A protein surface made largely of loops and polar side chains is hard to grip: water already satisfies its charges and backbone groups, and a binder has to replace the hydrogen bonds it displaces. The site here, on a VWFA domain-containing protein from Euteleostomi, is such a surface, with a few hydrophobic side chains among the polar ones. The binder is a nanobody (VHH).

Target sequence, possibly one domain of the protein: MWCSASVDILFLLDGSYSIGRGSFERSKHFAGKLCDALDIHPGRVRVGMVQFSSAPHLEFSLDSYLTKQEVKERIKRTAFRGGSTETGRALKYILRKGFPGGRNLTVPKILIIISDGKSQGSTTVPAMQVKERGTTVFAVGIKFPRWEELHAVASEPTEQHVLFAGDASDAANGLYSALSSSVCSVTTPGNRSPACLPLTPLL

Starting nanobody: EVQLVESGGGQVETGGSLRLSCQASGSIFSLYSLAWFRQRPGKEREFVATISKDDGTPTYGSSVKGRFTISRDNAKSTVYLQMNSLKPEDTAVYYCYALRADDESWGQGTQVTVSS

Modelled complex:
């Protein structure tokens, strides 16, 4: 049974030269595949995107595009920016701005970081602060990821919030399963019997 | 909070055209993503067309693509839906919709009836 809970999802894509253009395209493909499984609707799932490199750049806010088709097309059009890997600045941006175009804090906040985990500077404190604000953080490794950093930024338990995007379809299905479990847990605290719809495998 | 008023609905023969208008007031119009939804008899409300606040790119439901055109005029605080080549299955109540963060507004709806 499908979980019809409202959730705000923000993608944080690493657009650094460390990632490179090819892996950035794979990151966009992964994000698009995940969106196929999401019930994107302004009253249910909203999606926004930030690309970071030397600085964070809001690509689109959670209220910019109302349909799955629009969100997927906008992700596909996102241009690789290049630059250094300033993940800490991106996390501080999230702390200052929240989820632009999102709902109030009664709607769960999920940050999905897609990166190789090779940040310049410290990410530990800003990541902890984001999580302390109630944001659930998933870290998706690409290319040759530095797993230690990805595990440090992700929410606990890390085995449920850290994934590898080797095969985009399989990894997206795994992340969708983890997101569905996390969202249903947040909307029914203390009761772990959510009425969620079965996942539709991505093609 | 934005308030929305639709106009331009009515009855038309198959193959005809109508233009819906939606006038907004009470907020800065350019900050909203805008859409048209419709509710056909016995059906749930469904997406028809949207136009993003960010780039003005329109997107259409598959059943109306190529026949309907959404546009916005920020100076007049108005969103339009030009409906061409109308079919009986386009008969519905059409709703204007505006979204900015927690500010979600629906118009009252306007009836469109397409006769054989």
């Amino acid at each position: 049974m499908w979980c019809s809970a409202s959730v705000d999802i923000l993608f944080l894509l690493d657009g650094s030269y460390s990632i490179g253009r090819g892996s950035f395209e794979r990151s966009k493909h992964f994000a698009g595949k995940l969106c196929d499984a999401l019930d994107i609707h302004p009253g249910r799932v909203r999606v926004g995107m930030v690309q970071f490199s030397s600085a964070p750049h809001l690509e689109f806010s959670l209220d910019s595009y109302l349909t799955k088709q629009e969100v997927k097309e906008r992700i596909k059009r996102t241009a690789f920016r290049g630059g250094s890997t300033e993940t800490g600045r991106a996390l501080k941006y999230i702390l200052r701005k929240g989820f632009p175009g999102g709902r109030n804090l009664t709607v769960p906040k999920i940050l999905i970081i897609i990166s190789d985990g090779k940040s310049q500077g410290s990410t530990t404190v800003p990541a902890m602060q984001v999580k302390e604000r109630g944001t659930t953080v998933f870290a998706v490794g690409i290319k040759f990821p530095r797993w230690e950093e990805l595990h440090a930024v992700a929410s606990e338990p890390t085995e449920q919030h850290v994934l590898f995007a080797g095969d985009a379809s399989d990894a997206a299905n795994g992340l969708y399963s983890a997101l569905s479990s996390s969202v249903c847990s947040v909307t029914t605290p203390g009761n772990r019997s959510p009425a969620c719809l079965p996942l539709t495998p991505l093609l | 909070e934005v308030q929305l008023v639709e106009s331009g609905g009515g009855q038309v023969e198959t193959g005809g055209s109508l233009r819906l208008s939606c006038q907004a007031s009470g907020s800065i119009f350019s900050l909203y993503s805008l859409a048209w939804f419709r509710q056909r008899p016995g059906k749930e409300r469904e997406f028809v067309a949207t136009i993003s606040k960010d780039d003005g790119t329109p997107t259409y439901g598959s059943s109306v693509k190529g026949r309907f055109t959404i546009s916005r005029d920020n100076a007049k605080s108005t969103v339009y839906l030009q409906m061409n080549s109308l079919k009986p299955e386009d008969t519905a109540v059409y709703y204007c919709y505006a979204l900015r963060a927690d500010d979600e507004s629906w118009g009252q709806g306007t009836q469109v009836t397409v006769s054989s």

Numbering runs sequentially along each chain and follows no antibody scheme. All structures, and every gain or loss in binding, are computed and have not been checked by experiment. In each round, a script edits the best design so far, called the reference, which at first is the starting nanobody.

## Round 1: T59K

Thr59, in the binder's CDR2, rests against Gln69 and Glu70 on a target helix. With lysine there, the design scores about level with the reference, and the edit is not kept. Lys59 still touches Glu70 and forms a salt bridge with target Glu73, but loses Gln69. The new charge pair may only just repay the lost packing.

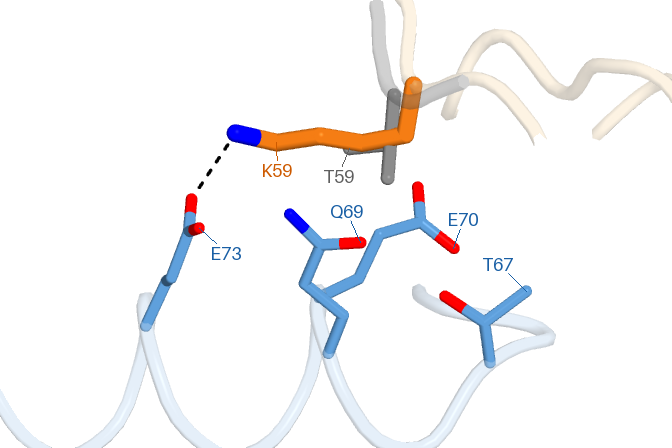
T59K beside target Thr67, Gln69, Glu70 and Glu73, with the old side chain in gray, the new one in orange and target residues in blue. Here and below, any dashes link polar atoms that lie close in one sampled model; the text goes by what most predictions agree on, which may be fewer bonds.

## Round 2: D55E+Y97S

Binder Asp55, in CDR2, hydrogen-bonds to target Tyr65 and pairs with Arg77, while Tyr97, in CDR3, lies against target Pro42 and Leu66. Lengthening the acid and shrinking the tyrosine to serine is predicted to weaken binding greatly. No reliable bound arrangement emerges, so new contacts cannot be assigned. Losing the ring over a hydrophobic patch is a plausible cause, though the two edits cannot be separated.

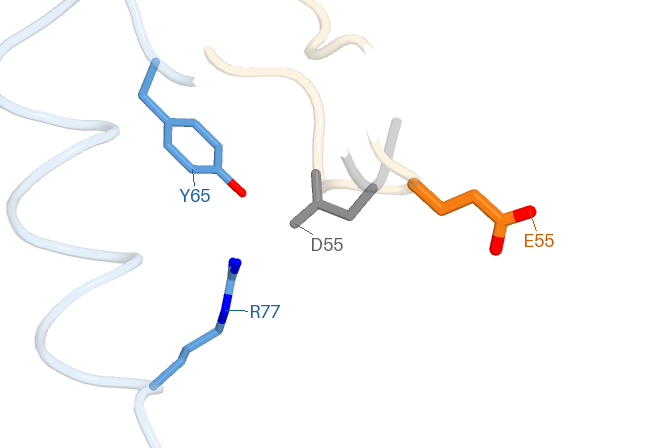
D55E near target Tyr65 and Arg77, with the variant overlaid on the reference pose.

## Round 3: T50I+Y97N

Isoleucine replaces CDR2's Thr50, which touches and hydrogen-bonds to target Glu70, and asparagine replaces Tyr97 over target Pro42 and Leu66. The pair comes out far behind in the prediction, and the nanobody's placement becomes uncertain. Either mismatch could be responsible: an acid loses its hydroxyl partner, and a nonpolar patch is offered a small amide.

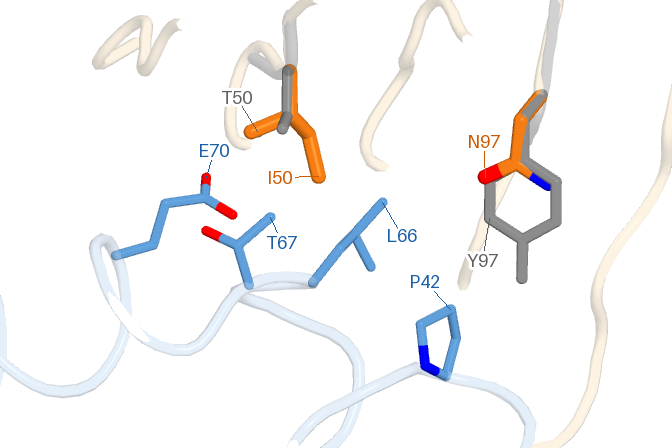
T50I+Y97N superimposed on the reference pose, with target Pro42, Leu66, Thr67 and Glu70.

## Round 4: D55N+D102P

Binder Asp55 engages target Tyr65 and Arg77. Asp102, in CDR3, leans on target Arg103 and hydrogen-bonds to the backbone of Asn104. Changing them to asparagine and proline is predicted to diminish binding sharply, with no trustworthy complex to inspect. Asparagine cannot make the salt bridge, and proline may bend CDR3 away from its partners.

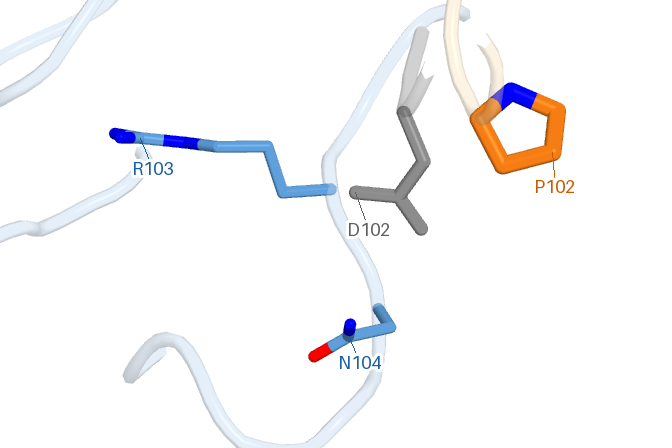
D102P next to target Arg103 and Asn104.

## Round 5: S33V+D55L

Ser33, in CDR1, hydrogen-bonds to the target backbone at Asp63 and Ser64 and touches Leu66. It becomes valine, while Asp55, the partner of target Tyr65 and Arg77, becomes leucine. This design scores below the reference.

Val33 sits against Ser64 and Leu66 without the hydrogen bonds, and Leu55 finds no lasting partner. Nearby, binder Thr50 stops packing against target Glu70, and binder Ser52 and Lys53 lose their hydrogen bonds to target Ser64 and Ser61, respectively. Together, the nonpolar replacements appear to loosen a connected polar network.

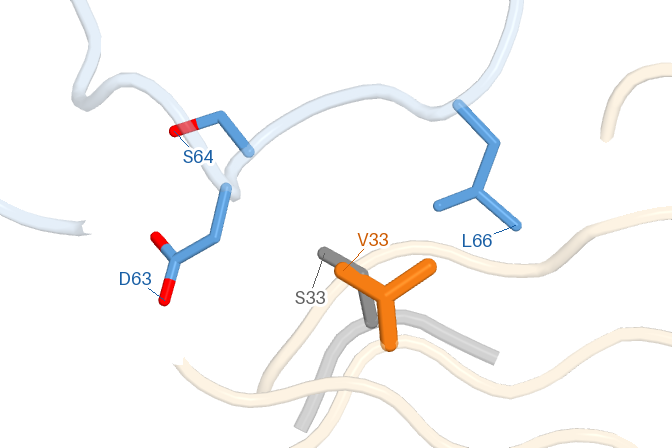
S33V with target Asp63, Ser64 and Leu66.

## Round 6: S33E+S52P

Both binder serines hydrogen-bond to the target backbone, Ser33 at Asp63 and Ser64, and Ser52 of CDR2 at Ser64. With glutamate and proline in their places, the design comes out far behind in the prediction and has no well-defined binding mode. Glutamate may be repelled by Asp63, and proline has no hydrogen bond donor to offer.

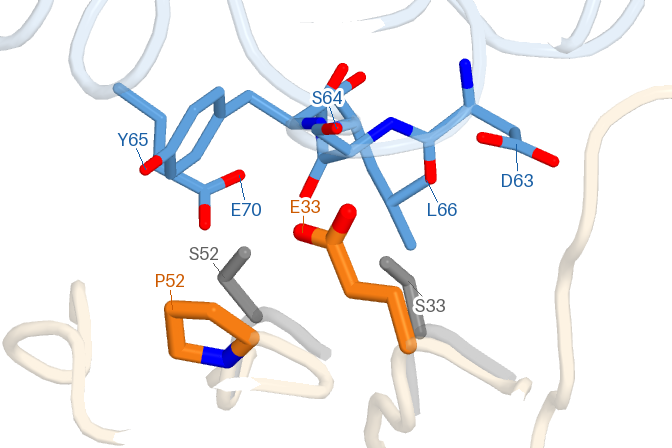
S33E+S52P laid over the reference pose, among target Asp63, Ser64, Tyr65, Leu66 and Glu70.

## Round 7: L99Y

Leu99, in CDR3, nestles among target Arg46, Asp63 and Leu66. Tyrosine here is predicted to weaken binding severely on its own. The modelled complex is too uncertain to show why, but the longer, rigid ring probably does not fit the space that leucine occupies.

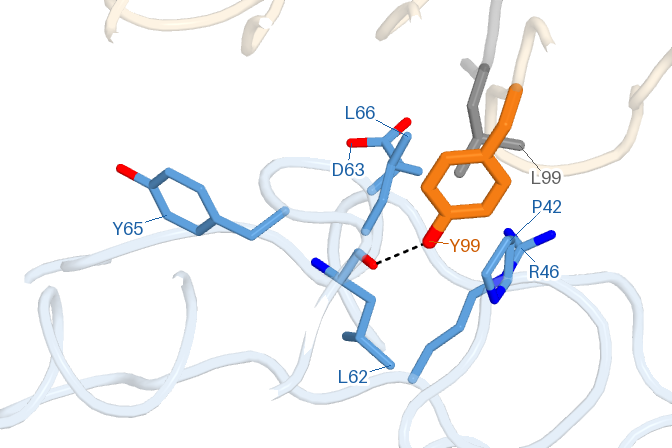
L99Y surrounded by target Pro42, Arg46, Leu62, Asp63, Tyr65 and Leu66.

## Round 8: Y97M+R100I

Two CDR3 residues change: Tyr97, which covers target Pro42 and Leu66, and Arg100, which only grazes target Asp63. The variant is far inferior by the score and cannot be placed reliably. Methionine is hydrophobic but may be a poor substitute for a flat ring. Isoleucine at 100 could also disturb the loop.

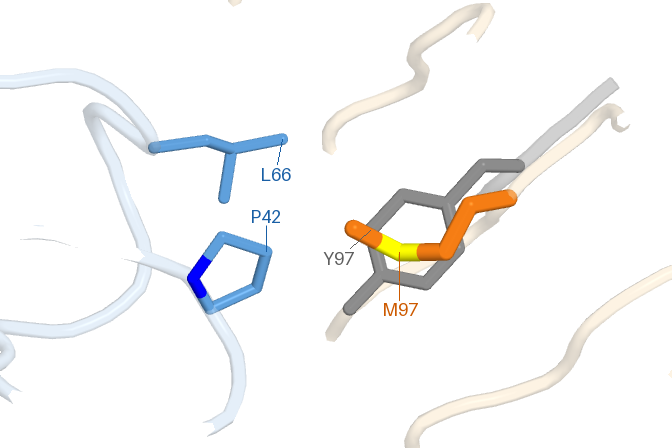
Y97M facing target Pro42 and Leu66.

## Round 9: S52R+Y97M

Binder Ser52 bonds to the backbone of target Ser64 and touches Tyr65. It becomes arginine, while methionine again replaces Tyr97 at target Pro42 and Leu66. The result scores far below the reference, without a dependable interface. Arginine is probably too large to sit so near the target backbone, although Y97M remains a suspect too.

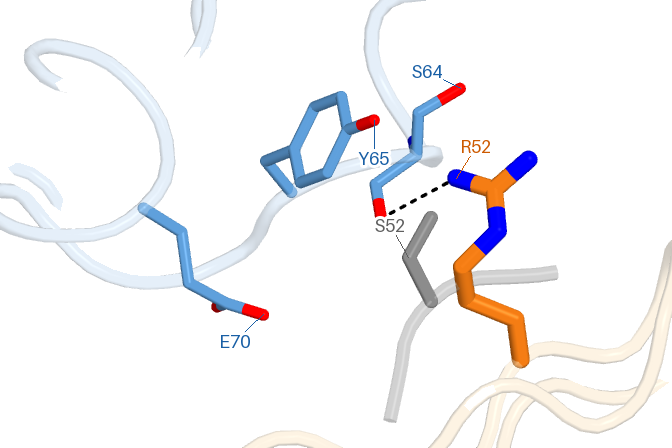
S52R near target Ser64, Tyr65 and Glu70.

## Round 10: S52I

Isoleucine takes the place of binder Ser52, beside target Ser64 and Tyr65, with no other edit. Predicted binding diminishes steeply, and the nanobody finds no convincing position. This shows that position 52 is sensitive in itself, perhaps to the missing hydroxyl, the added bulk or both.

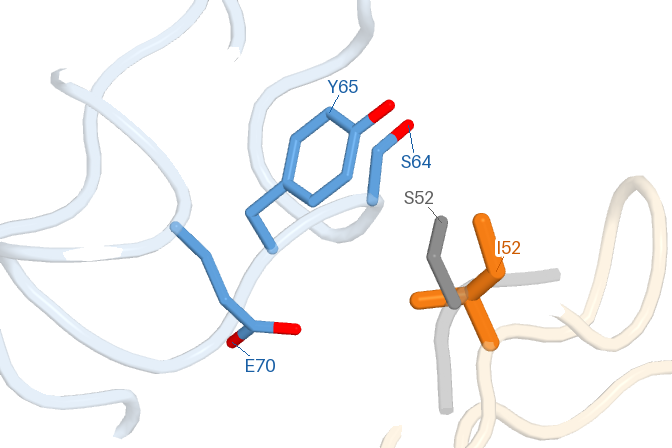
S52I alongside target Ser64, Tyr65 and Glu70.

## Round 11: K53G+D102L

Lys53, in CDR2, hydrogen-bonds to target Ser61 and lies along Asp63, forming a salt bridge with it. It is cut back to glycine, and binder Asp102, which meets target Arg103 and Asn104, becomes leucine. In the prediction this comes out far behind, with the contacts unresolved. Removing polar anchors from two loops at once is a likely reason, but the share of each is unknown.

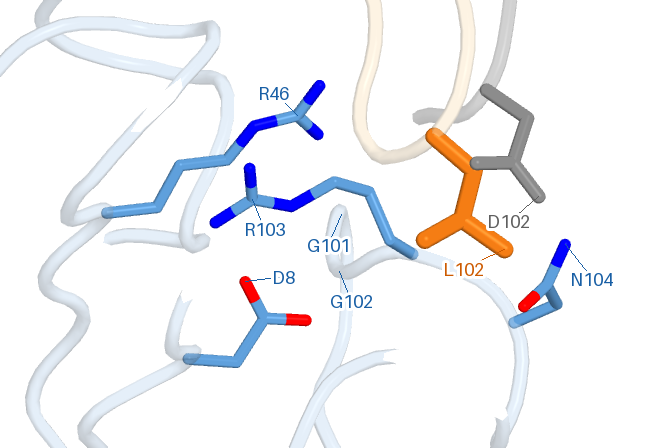
D102L overlaid on the reference pose, with target Asp8, Arg46, Gly101, Gly102, Arg103 and Asn104.

## Round 12: D54S+Y97D

Serine replaces CDR2's Asp54, a hydrogen bond partner of target Ser64, and aspartate replaces Tyr97 against target Pro42 and Leu66. By the score the design is much inferior, and its bound geometry is unsettled. A charge on the hydrophobic patch would probably be costly, and serine may not reproduce the bond made by Asp54.

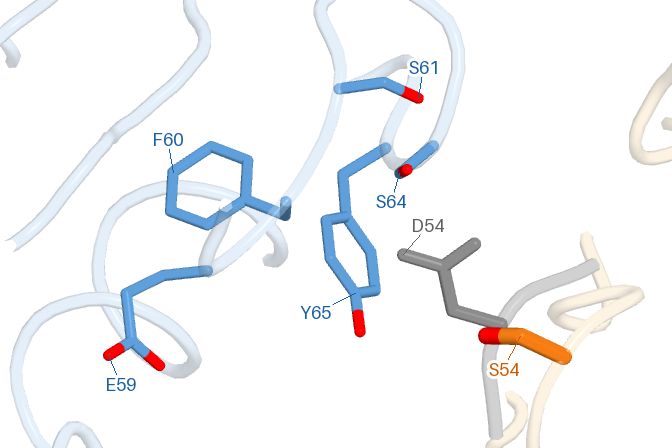
D54S placed on the reference pose, near target Glu59, Phe60, Ser61, Ser64 and Tyr65.

## Round 13: S52G

Glycine removes the side chain of binder Ser52, which contacts the target's Ser64 backbone and Tyr65. This single edit is predicted to weaken binding greatly and leaves no credible docking arrangement. Since glycine cannot crowd anything, bulk alone does not explain the position's sensitivity. The hydroxyl likely matters, and extra loop flexibility may add to the cost.

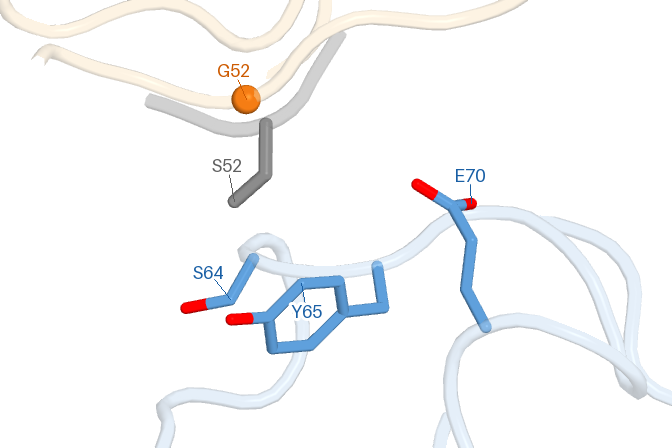
S52G superimposed on the reference pose, beside target Ser64, Tyr65 and Glu70.

## Round 14: S52T+T59H

In CDR2, threonine replaces Ser52 at target Ser64 and Tyr65, and histidine replaces Thr59 at target Gln69 and Glu70. The pair comes out ahead in the prediction and becomes the reference.

Thr52 keeps both the backbone hydrogen bond and the Tyr65 contact. Unlike proline, arginine, isoleucine and glycine, it retains a hydroxyl, which probably explains why it is accepted. His59 holds Gln69 and Glu70 and also reaches target Thr67, while binder Asp55 loses its hydrogen bond to Tyr65. Broader packing by the histidine ring may supply the gain, but neither edit is tested alone.

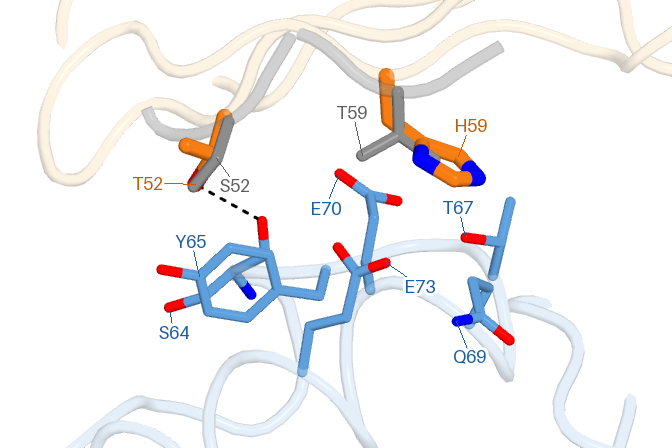
S52T+T59H with target Ser64, Tyr65, Thr67, Gln69, Glu70 and Glu73.

## Round 15: A101G

Ala101, in CDR3, uses its backbone to hydrogen-bond to target Arg46 and Asp63, and touches the target's own Gly101. Removing its methyl group is predicted to boost binding, so the edit joins S52T+T59H in the reference. The new glycine keeps the backbone bonds and gives up the packing. The contacts do not explain the gain, though glycine might let the loop make those bonds with less strain.

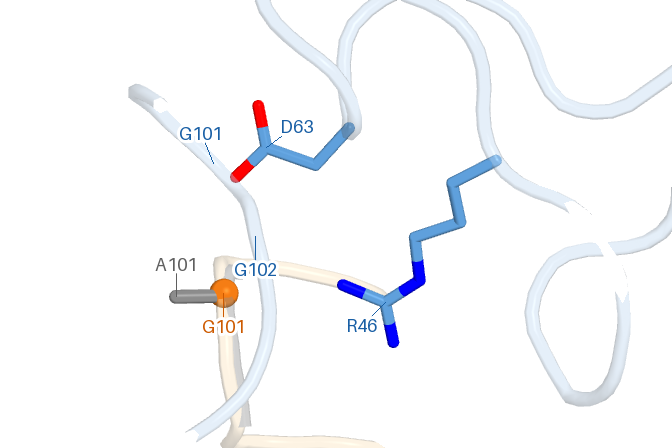
Binder edit A101G near target Arg46, Asp63, Gly101 and Gly102.

## Round 16: S33T+R100S

In the current reference, binder Ser33 bonds to the backbone of target Asp63 and Ser64 but no longer packs against Leu66, and binder Arg100 just brushes Asp63. With threonine and serine in their respective places, the design scores above the reference, and both edits are kept.

Thr33 preserves the hydrogen bonds and touches Leu66, whereas the valine of round 5 offers packing alone. Ser100 stays at the margin of Asp63. Elsewhere, binder Asp102 gains packing against target Asn104, and binder Leu99 loses contact with target Pro42 and Leu66. Threonine's pairing of hydroxyl and methyl plausibly helps, but so might a CDR3 adjustment caused by R100S.

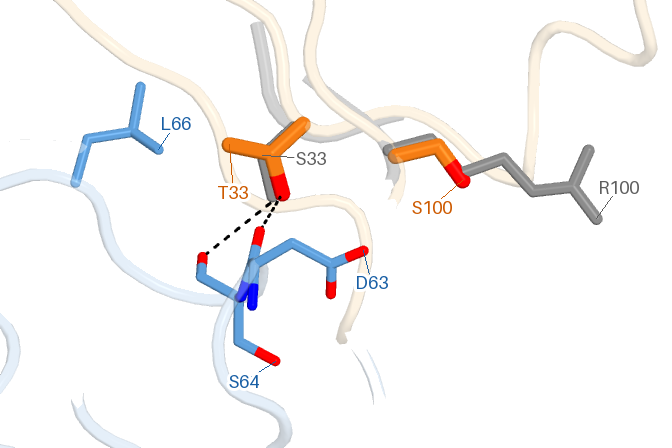
S33T+R100S beside target Asp63, Ser64 and Leu66.

## The resulting design

The best design overall comes from round 16 and carries S33T+S52T+T59H+R100S+A101G. It scores far above the starting nanobody, and its interface is predicted with confidence.

Final sequence: EVQLVESGGGQVETGGSLRLSCQASGSIFSLYTLAWFRQRPGKEREFVATITKDDGTPHYGSSVKGRFTISRDNAKSTVYLQMNSLKPEDTAVYYCYALSGDDESWGQGTQVTVSS

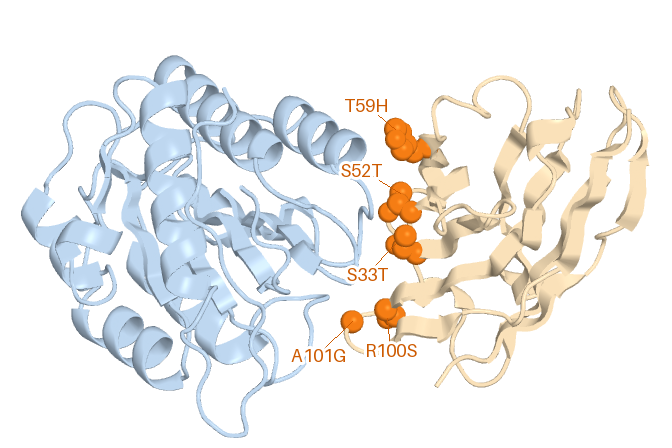
The whole final complex, with the target in pale blue, the binder in pale orange and side chains that differ from the start as orange spheres.

## What this target wants

The predictions favor small hydroxyl-bearing side chains at binder positions 33 and 52, where they hydrogen-bond to the target backbone around Asp63 and Ser64. Threonine does this at both while touching target Leu66 or Tyr65. Binder Lys53 and Asp54 complete the polar network with target Ser61, Asp63 and Ser64.

Around that center, the favored design packs framework Phe47 against target Thr67, His59 across target Thr67, Gln69 and Glu70, and Tyr97 over target Pro42 and Leu66. Further along CDR3, the predictions prefer leucine at 99 and glycine at 101, both facing target Arg46 and Asp63, with Asp102 retained beside target Arg103 and Asn104.

The clearest things to avoid, each predicted to weaken binding as a single edit, are isoleucine or glycine at 52 and tyrosine at 99. Replacing Tyr97, dropping the hydroxyl at 33 or 50, and altering binder Lys53, Asp54, Asp55 or Asp102 also look risky, though that evidence comes only from paired edits. Overall, the predictions favor modest changes in shape that leave the backbone hydrogen bonds intact.